# Tuning a minibinder against a Streptomyces aryl carrier-like protein

The target is an aryl carrier-like protein from Streptomyces, possibly one domain of it, and the binder is a 63-residue helical miniprotein. All structures and binding outcomes here are computed, not measured.

Target sequence: MSLTPPSSPPPSPLAPGDPDALRQWLREQCADCLGVPASSLATDVPLTDYGMTSVTGTALCGVMEEHLGVECDLGLLWQEPTIDGLTARLASRTVR

Starting binder: NNPPNLSPEDEAEVRRLIAELERLVPQFSGERRRMYEQVIRDAERERPVPLLRRAAAYIRRKL

This is the structural model for those sequences.
């Protein structure tokens, strides 16, 4: 009997993985920072419509940078203000 | 109708975090400094203790 790997794939190697896993992770982190259920966030709606501010965005940048190993800052968030946009941008930058 | 319900301890924490940011942010330059100056303004208005703590830790790390 072979052991199965952990059911949740590690987000660090996102490049070969499924962009849907990255999108879901981002949705969960955004929801945590905003204090809402992840199911209430549409991935194609600007995060500022949900009340994201520079404080919230900076806290999110921190967890994204630590988790993804790439430099993130508020400029990235304002250029790609939706979860879908962030997913696409980060998936292209984390390819190994 | 400022952040009601903040405990005195939480209000003191916000003030400490903002004071720290006021010392750290001038050490940055350019667009990053301007973006972090906005963090101070938003923090003063919103006073969101848990998020501000996380944001300050991130900014401190970027020095």
């Amino acid at each position: 009997m072979s052991l199965t790997p952990p059911s949740s794939p590690p987000p660090s190697p996102l490049a070969p993985g499924d962009p849907d896993a990255l999108r879901q992770w981002l949705r969960e982190q955004c929801a945590d920072c905003l204090g809402v259920p992840a199911s209430s966030l549409a991935t194609d709606v600007p995060l500022t419509d949900y009340g994201m501010t520079s404080v919230t965005g900076t806290a999110l940048c921190g967890v994204m940078e630590e988790h993804l190993g790439v430099e993130c800052d508020l400029g990235l968030l304002w250029q790609e203000p939706t979860i879908d946009g962030l997913t696409a941008r980060l998936a292209s930058r984390t390819v190994r | 109708n400022n952040p009601p319900n903040l405990s005195p301890e939480d209000e003191a924490e916000v003030r400490r975090l903002i004071a720290e940011l006021e010392r750290l942010v001038p050490q940055f330059s350019g667009e990053r400094r301007r973006m972090y100056e906005q963090v101070i303004r938003d923090a003063e208005r919103e006073r969101p203790v848990p998020l501000l703590r996380r944001a300050a830790a991130y900014i401190r790390r970027k020095l």

The starting design meets the target mainly through two helices. On binder helix 2, Q38, V39, D42 and E46 gather around target T53 and S54, while binder M35 rests against target L74. In the following loop, binder P48 touches target V55.

Binder helix 3 sets L51 against target C33 and brings A55, Y58 and I59 onto target T58. Binder R32, R54, R61 and K62 add salt bridges to acidic target side chains.

Each variant makes two swaps in the running best, initially this starting design. Residues belong to the binder unless labelled as the target's.

## Q38N and Y58E

Briefly, what do Q38N and Y58E do to binding?

Result: No predicted effect, so the starting design stays.

On helix 2, N38 nearly loses touch with target S54. On helix 3, E58 gives up tyrosine's hydrogen bond to the target C72 backbone and sits near the like-charged target E65. New contacts may compensate: K62 bonds to that backbone, and R32 pairs with target D73.

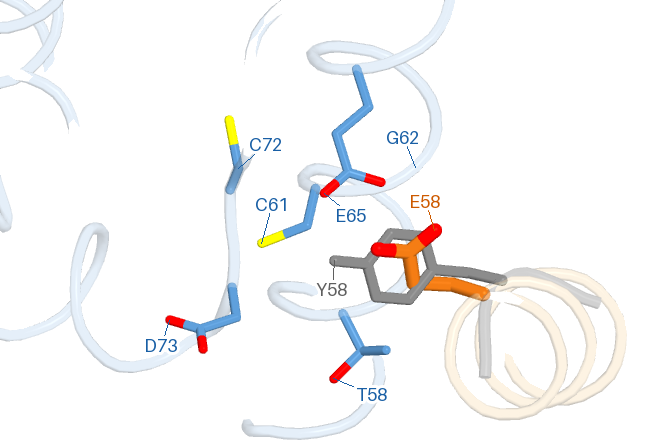
Y58E near target T58, E65 and C72, with the old side chain gray, the new one orange and target residues blue. Throughout, dashed lines are the polar contacts of just the one model drawn; the discussion ignores those that don't recur across predictions.

## L52Y and I59V

True or false: L52Y with I59V would outperform the running best?

Result: False; it is predicted to bind far worse.

On helix 3, L52 only grazes target V55, and I59 leans on target T58. With one enlarged and the other trimmed, the binder cannot be placed reliably, leaving the cause unclear.

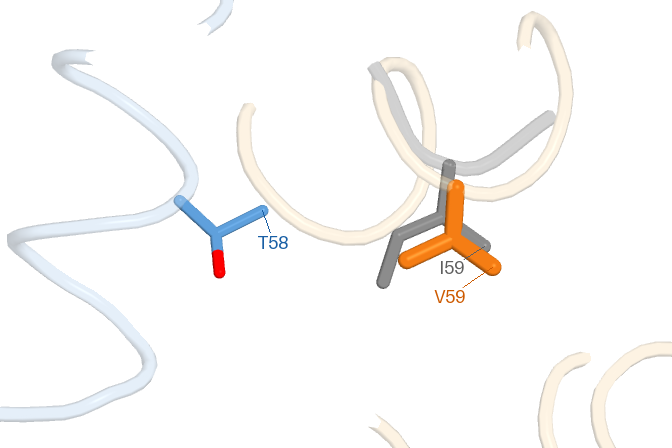
I59V beside target T58.

## A55S and Y58Q

Which binds more strongly, A55S with Y58Q or the running best?

Result: Neither; they look equivalent in the prediction.

S55 stays against target T58 and adds a hydrogen bond to the target V55 backbone. Q58 trades contacts with target C61 and C72 for a hydrogen bond to target E65, which loses its salt bridge with R61. Gains and losses plausibly cancel, and neither swap is kept.

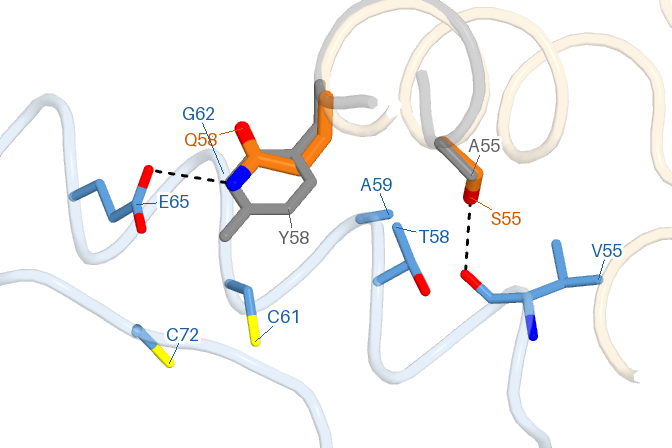
A55S and Y58Q among target V55, T58, E65 and C72.

## L51N and A56V

What happens when the binder carries L51N and A56V?

Result: Predicted binding improves, and this becomes the running best.

On helix 3, leucine merely rests against target C33, whereas N51 hydrogen-bonds to its backbone and touches target A59. V39, E46 and L52 also settle against target V55. V56, like the alanine it replaces, has no consistent target contact, so the new amide is the likelier contributor, though the swaps are not tested separately.

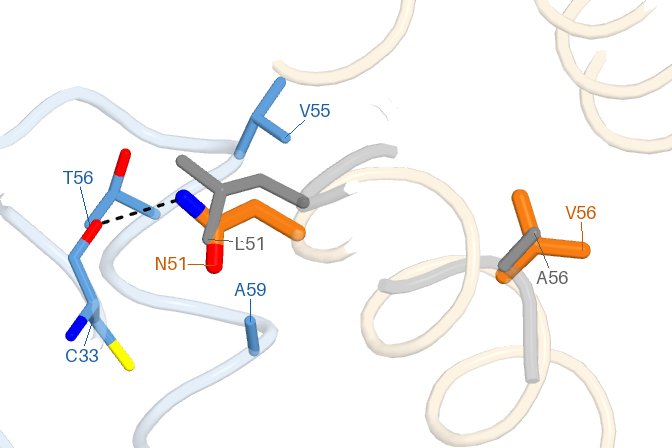
L51N and A56V with target C33, V55, T56 and A59.

## V39A and R61V

How do V39A and R61V affect affinity?

Result: Predicted affinity decreases.

A39 still touches target S54 and V55, but the backbone hydrogen bonds from positions 38 and 39 to target S54 disappear. V61 cannot replace arginine's salt bridge to target E65. Either loss could matter, despite new contacts from D42 and P48 to target V55.

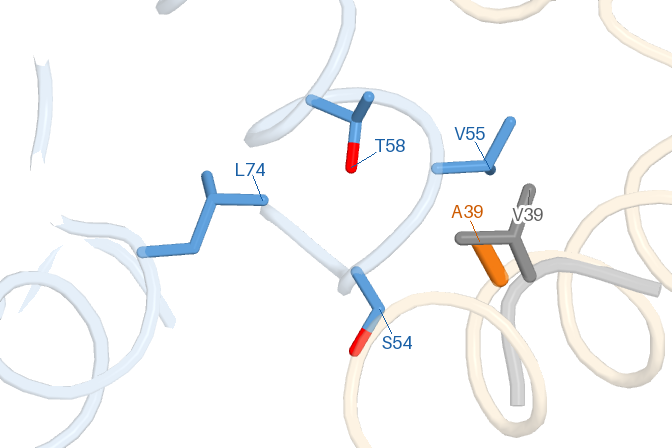
V39A near target S54, V55, T58 and L74.

## E22K and Q38E

In short, do E22K and Q38E change binding?

Result: No effect is predicted, and neither is kept.

Position 22, on helix 1, makes no lasting target contact with either charge. E38 preserves glutamine's contacts with target S54, probably because the hydrogen bond uses the binder's backbone and the side chains are similar in size.

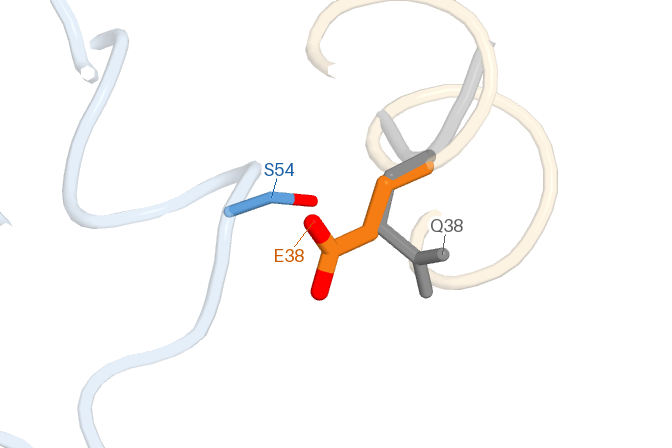
Q38E beside target S54.

## E46R and A55L

True or false: E46R with A55L would beat the running best?

Result: False; it is expected to fall far behind.

In the running best, E46 hydrogen-bonds to target T53 and T56, and A55 sits against target T58. The variant yields no trustworthy bound arrangement. Reversing the charge at 46 could disrupt those bonds, and leucine could crowd a spot suited to alanine.

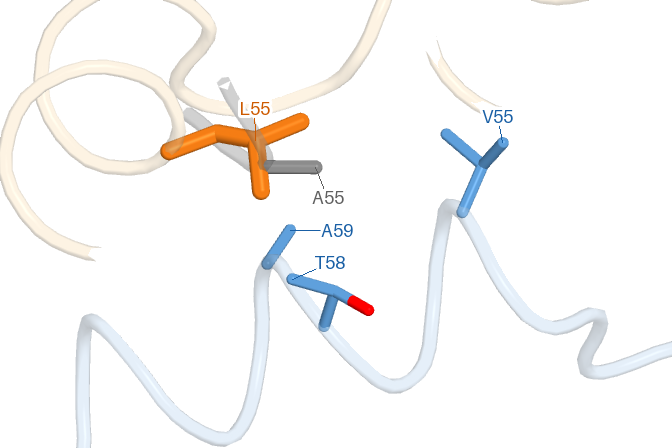
A55L near target V55, T58 and A59.

## D42E and L52S

Which ranks higher, D42E with L52S or the running best?

Result: The running best is predicted to bind more strongly.

E42 keeps aspartate's hydrogen bonds to target S54 and adds one to the target V55 backbone. However, Q38 and V39 lose their bonds to target S54, and S52 hardly reaches target V55. The longer acid may nudge helix 2 out of position.

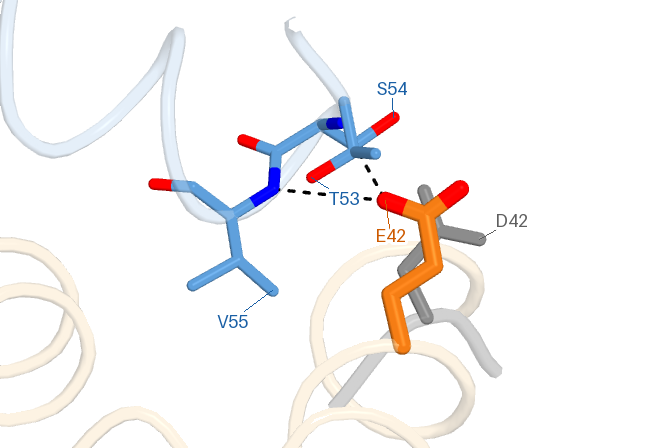
D42E against target T53, S54 and V55.

## E44K and L52T

What becomes of binding with E44K and L52T?

Result: It improves in the prediction, and both swaps join the running best.

Position 44, on helix 2, has no stable target contact before or after. T52 largely withdraws from target V55, while D42 and P48 move against it; Q38 and V39 lose their bonds to target S54. These contacts don't clearly explain the gain, though lysine may suit the acidic target at a distance.

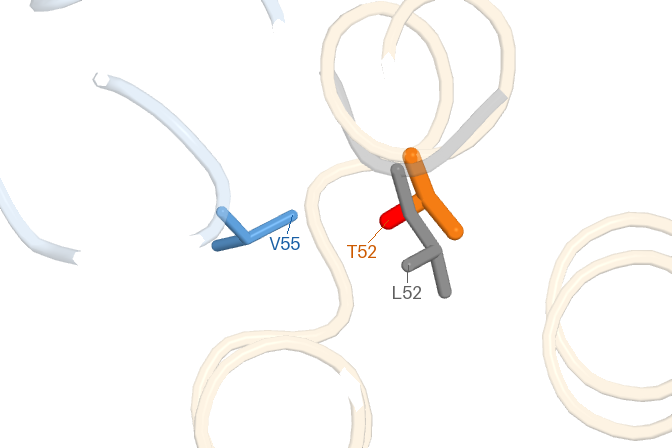
L52T beside target V55.

## M35S and K62L

What is the effect of M35S and K62L on affinity?

Result: Computed affinity drops sharply.

Short, polar S35 scarcely reaches target L74, where methionine provides hydrophobic contact. L62 forfeits the salt bridge to target E65, and R61 loses its own to target E66. Both helices give something up, which may explain the size of the drop.

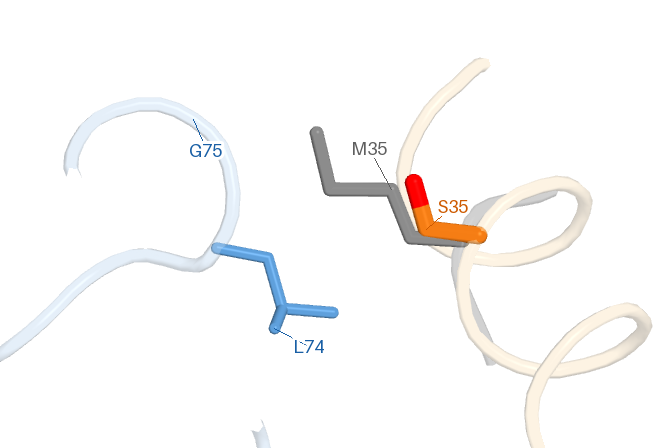
M35S near target L74 and G75.

## D42E and E46F

Briefly, what do D42E and E46F mean for binding?

Result: They are predicted to impair it.

E42 gains hydrogen bonds to target T53 and the target V55 backbone. F46, however, loses glutamate's bond to target T53 and finds no replacement partner. Once again, extra bonds from the longer acid at 42 do not come with a better design.

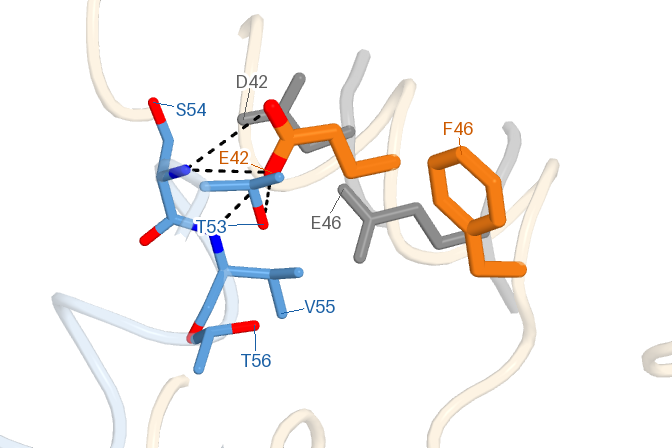
D42E and E46F along target T53, S54, V55 and T56.

## E9A and N51D

True or false: E9A with N51D would bind better than the running best?

Result: False; modelled binding is far weaker.

Position 9, on helix 1, stays off the interface. D51 still touches target A59 but loses target T56 and the hydrogen bond to the target C33 backbone. Asparagine can donate a hydrogen bond to a backbone carbonyl and charged aspartate cannot, making this the likelier cause.

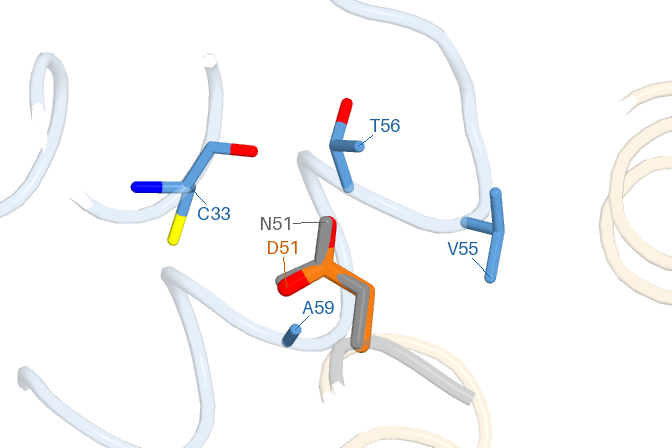
N51D among target C33, T56 and A59.

## D42P and A55R

Which holds the target more tightly, D42P with A55R or the running best?

Result: The running best, by a wide predicted margin.

No dependable complex emerges, so explanations are tentative. Proline removes the carboxylate that bonds to the target S54 backbone and may distort helix 2. Arginine is probably too large for alanine's place against target T58.

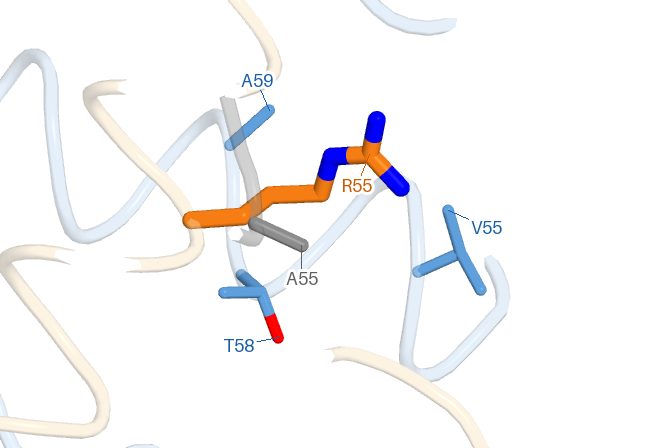
A55R near target V55, T58 and A59.

## A55V and R61L

What happens to binding with A55V and R61L?

Result: It is predicted to deteriorate badly.

The binder's new valine touches target V55 and A59 as well as T58, but N51 loses contact with target T56. L61 gives up the salt bridges to target E65 and E66. The branched valine may wedge the surfaces apart, though the lost charge pairing could equally be responsible.

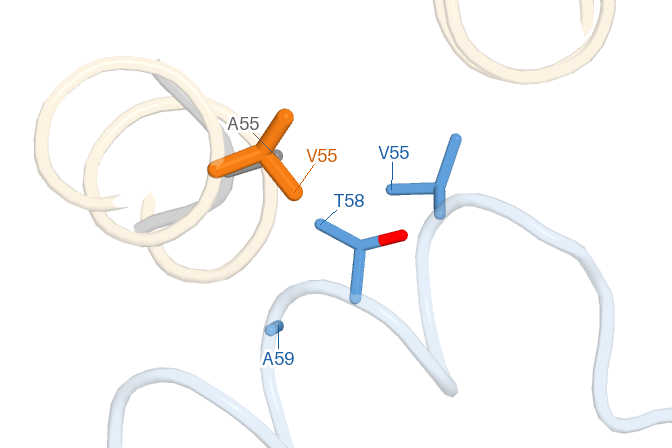
A55V facing target V55, T58 and A59.

## A43E and E46F

How does affinity respond to A43E and E46F?

Result: Predicted affinity falls steeply.

Position 43 only brushes target V55 either way. F46 again loses the hydrogen bond to target T53, and D42 slips off target V55. Another acid beside D42 may also be unfavorable. The backbone bonds from Q38 and V39 to target S54 return without rescuing the variant.

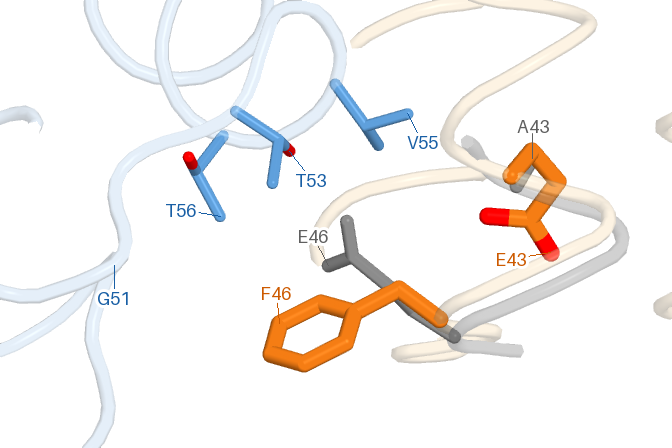
A43E and E46F near target T53, V55 and T56.

## V39A and K62R

In brief, how do V39A and K62R affect binding?

Result: They weaken it in the prediction.

A39 still meets target S54 and V55, and R62 preserves the salt bridge to target E65. Elsewhere, N51 loses target T56 while R32 pairs with target D73. The contacts explain little, but both V39A variants fare worse, suggesting valine's bulk is useful.

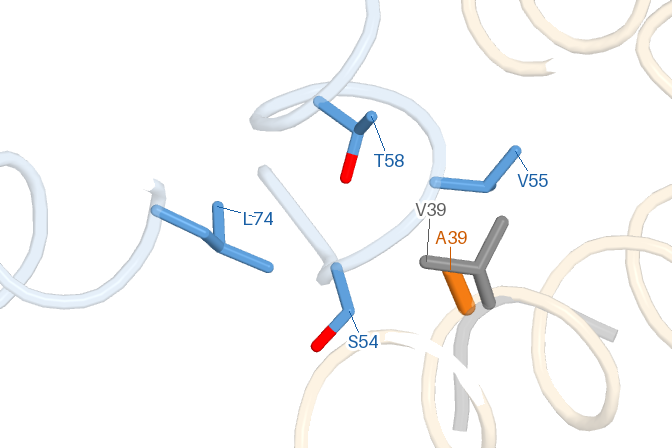
V39A with target S54, V55, T58 and L74.

## T52E and Y58R

True or false: T52E with Y58R would outdo the running best?

Result: False; it is expected to do far worse.

R58 keeps the bond to the target C72 backbone and forms salt bridges with target E65 and D73, but loses target C61. E52 only skims target V55, from which D42 and P48 now separate. The new charge pairs apparently cannot make up for a looser fit.

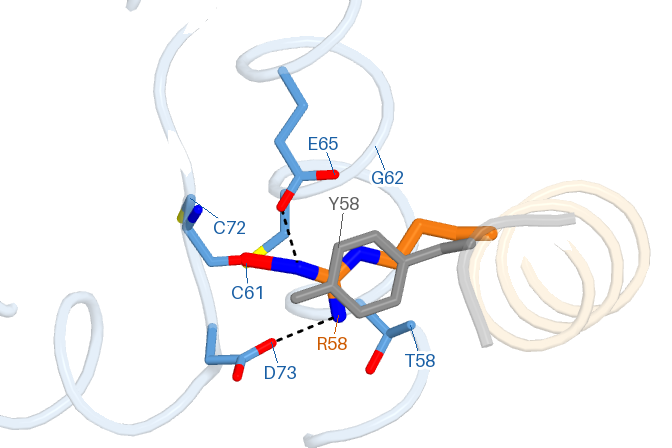
Y58R among target T58, E65, C72 and D73.

## D42F and Y58L

Which is the stronger binder, D42F with Y58L or the running best?

Result: The running best is predicted to be far stronger.

Both new side chains touch the same target surfaces as before, but neither can hydrogen-bond. Position 42 loses its bond to the target S54 backbone, and position 58 its bond to the target C72 backbone. K62 picks up the latter, and earlier variants tolerate losing tyrosine, so suspicion leans toward D42F.

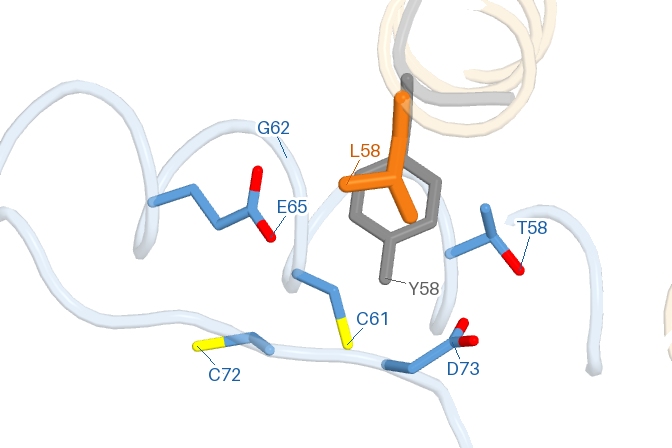
Y58L near target T58, C61, G62 and C72.

## E46Y and P48S

What happens when the binder carries E46Y and P48S?

Result: Predicted binding deteriorates.

Y46 lies against target T53 without glutamate's hydrogen bond. In the loop, S48 loses the contact that proline's ring makes with target V55. A polar and a hydrophobic contact vanish together, and either could account for the decline.

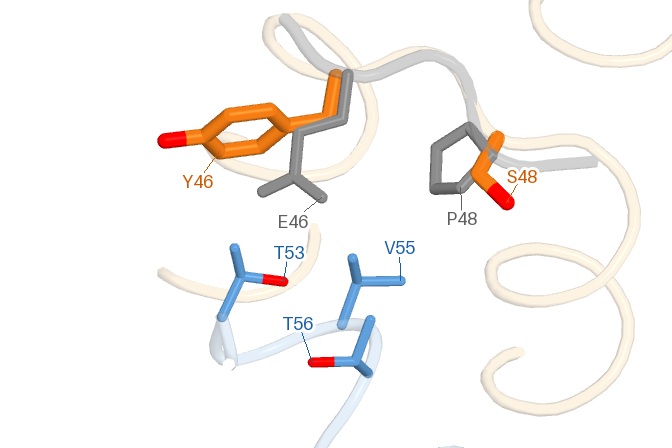
E46Y and P48S near target T53, V55 and T56.

## The overall best design

The best design carries E44K, L51N, L52T and A56V. It is predicted to bind far better than the start, with a confidently modelled interface.

Final binder: NNPPNLSPEDEAEVRRLIAELERLVPQFSGERRRMYEQVIRDAKRERPVPNTRRAVAYIRRKL

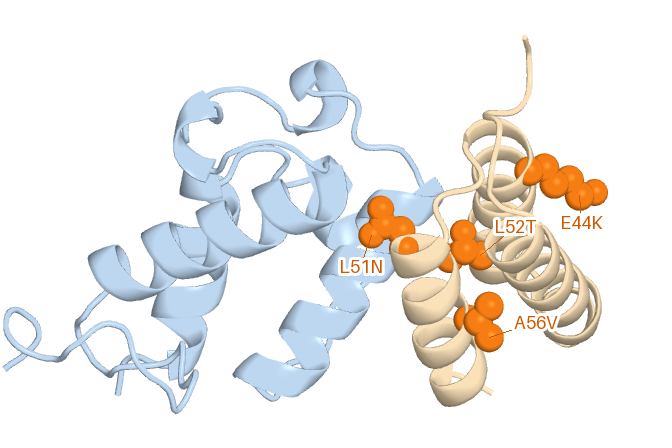
The whole final complex, with the target pale blue, the binder pale orange and side chains that differ from the start as orange spheres.

## What this target wants

Because swaps come in pairs, preferences at single positions are inferences. On helix 2, the predictions favor a short acid at 42, bonding to the target S54 backbone, and glutamate at 46, bonding to target T53. Nonpolar contacts surround them: M35 against target L74, and V39 and the loop's P48 against target V55.

On helix 3, they favor a hydrogen-bond donor, asparagine, at 51 for the target C33 backbone, and a small residue at 55 against target T58. Positive side chains at 54, 61 and 62 complement target D32, E65 and E66. Y58 covers a broad patch, although variants with glutamate or glutamine there tie with the start. K44, T52 and V56 belong to the improved designs but make little direct contact.

The predictions argue against bulk at 55, aspartate at 51, aromatics at 46, replacing D42, shrinking M35 or V39, and removing the charges at 61 and 62. They favor preserving this close fit over simply adding contacts, since several variants gain hydrogen bonds or salt bridges and still rank lower.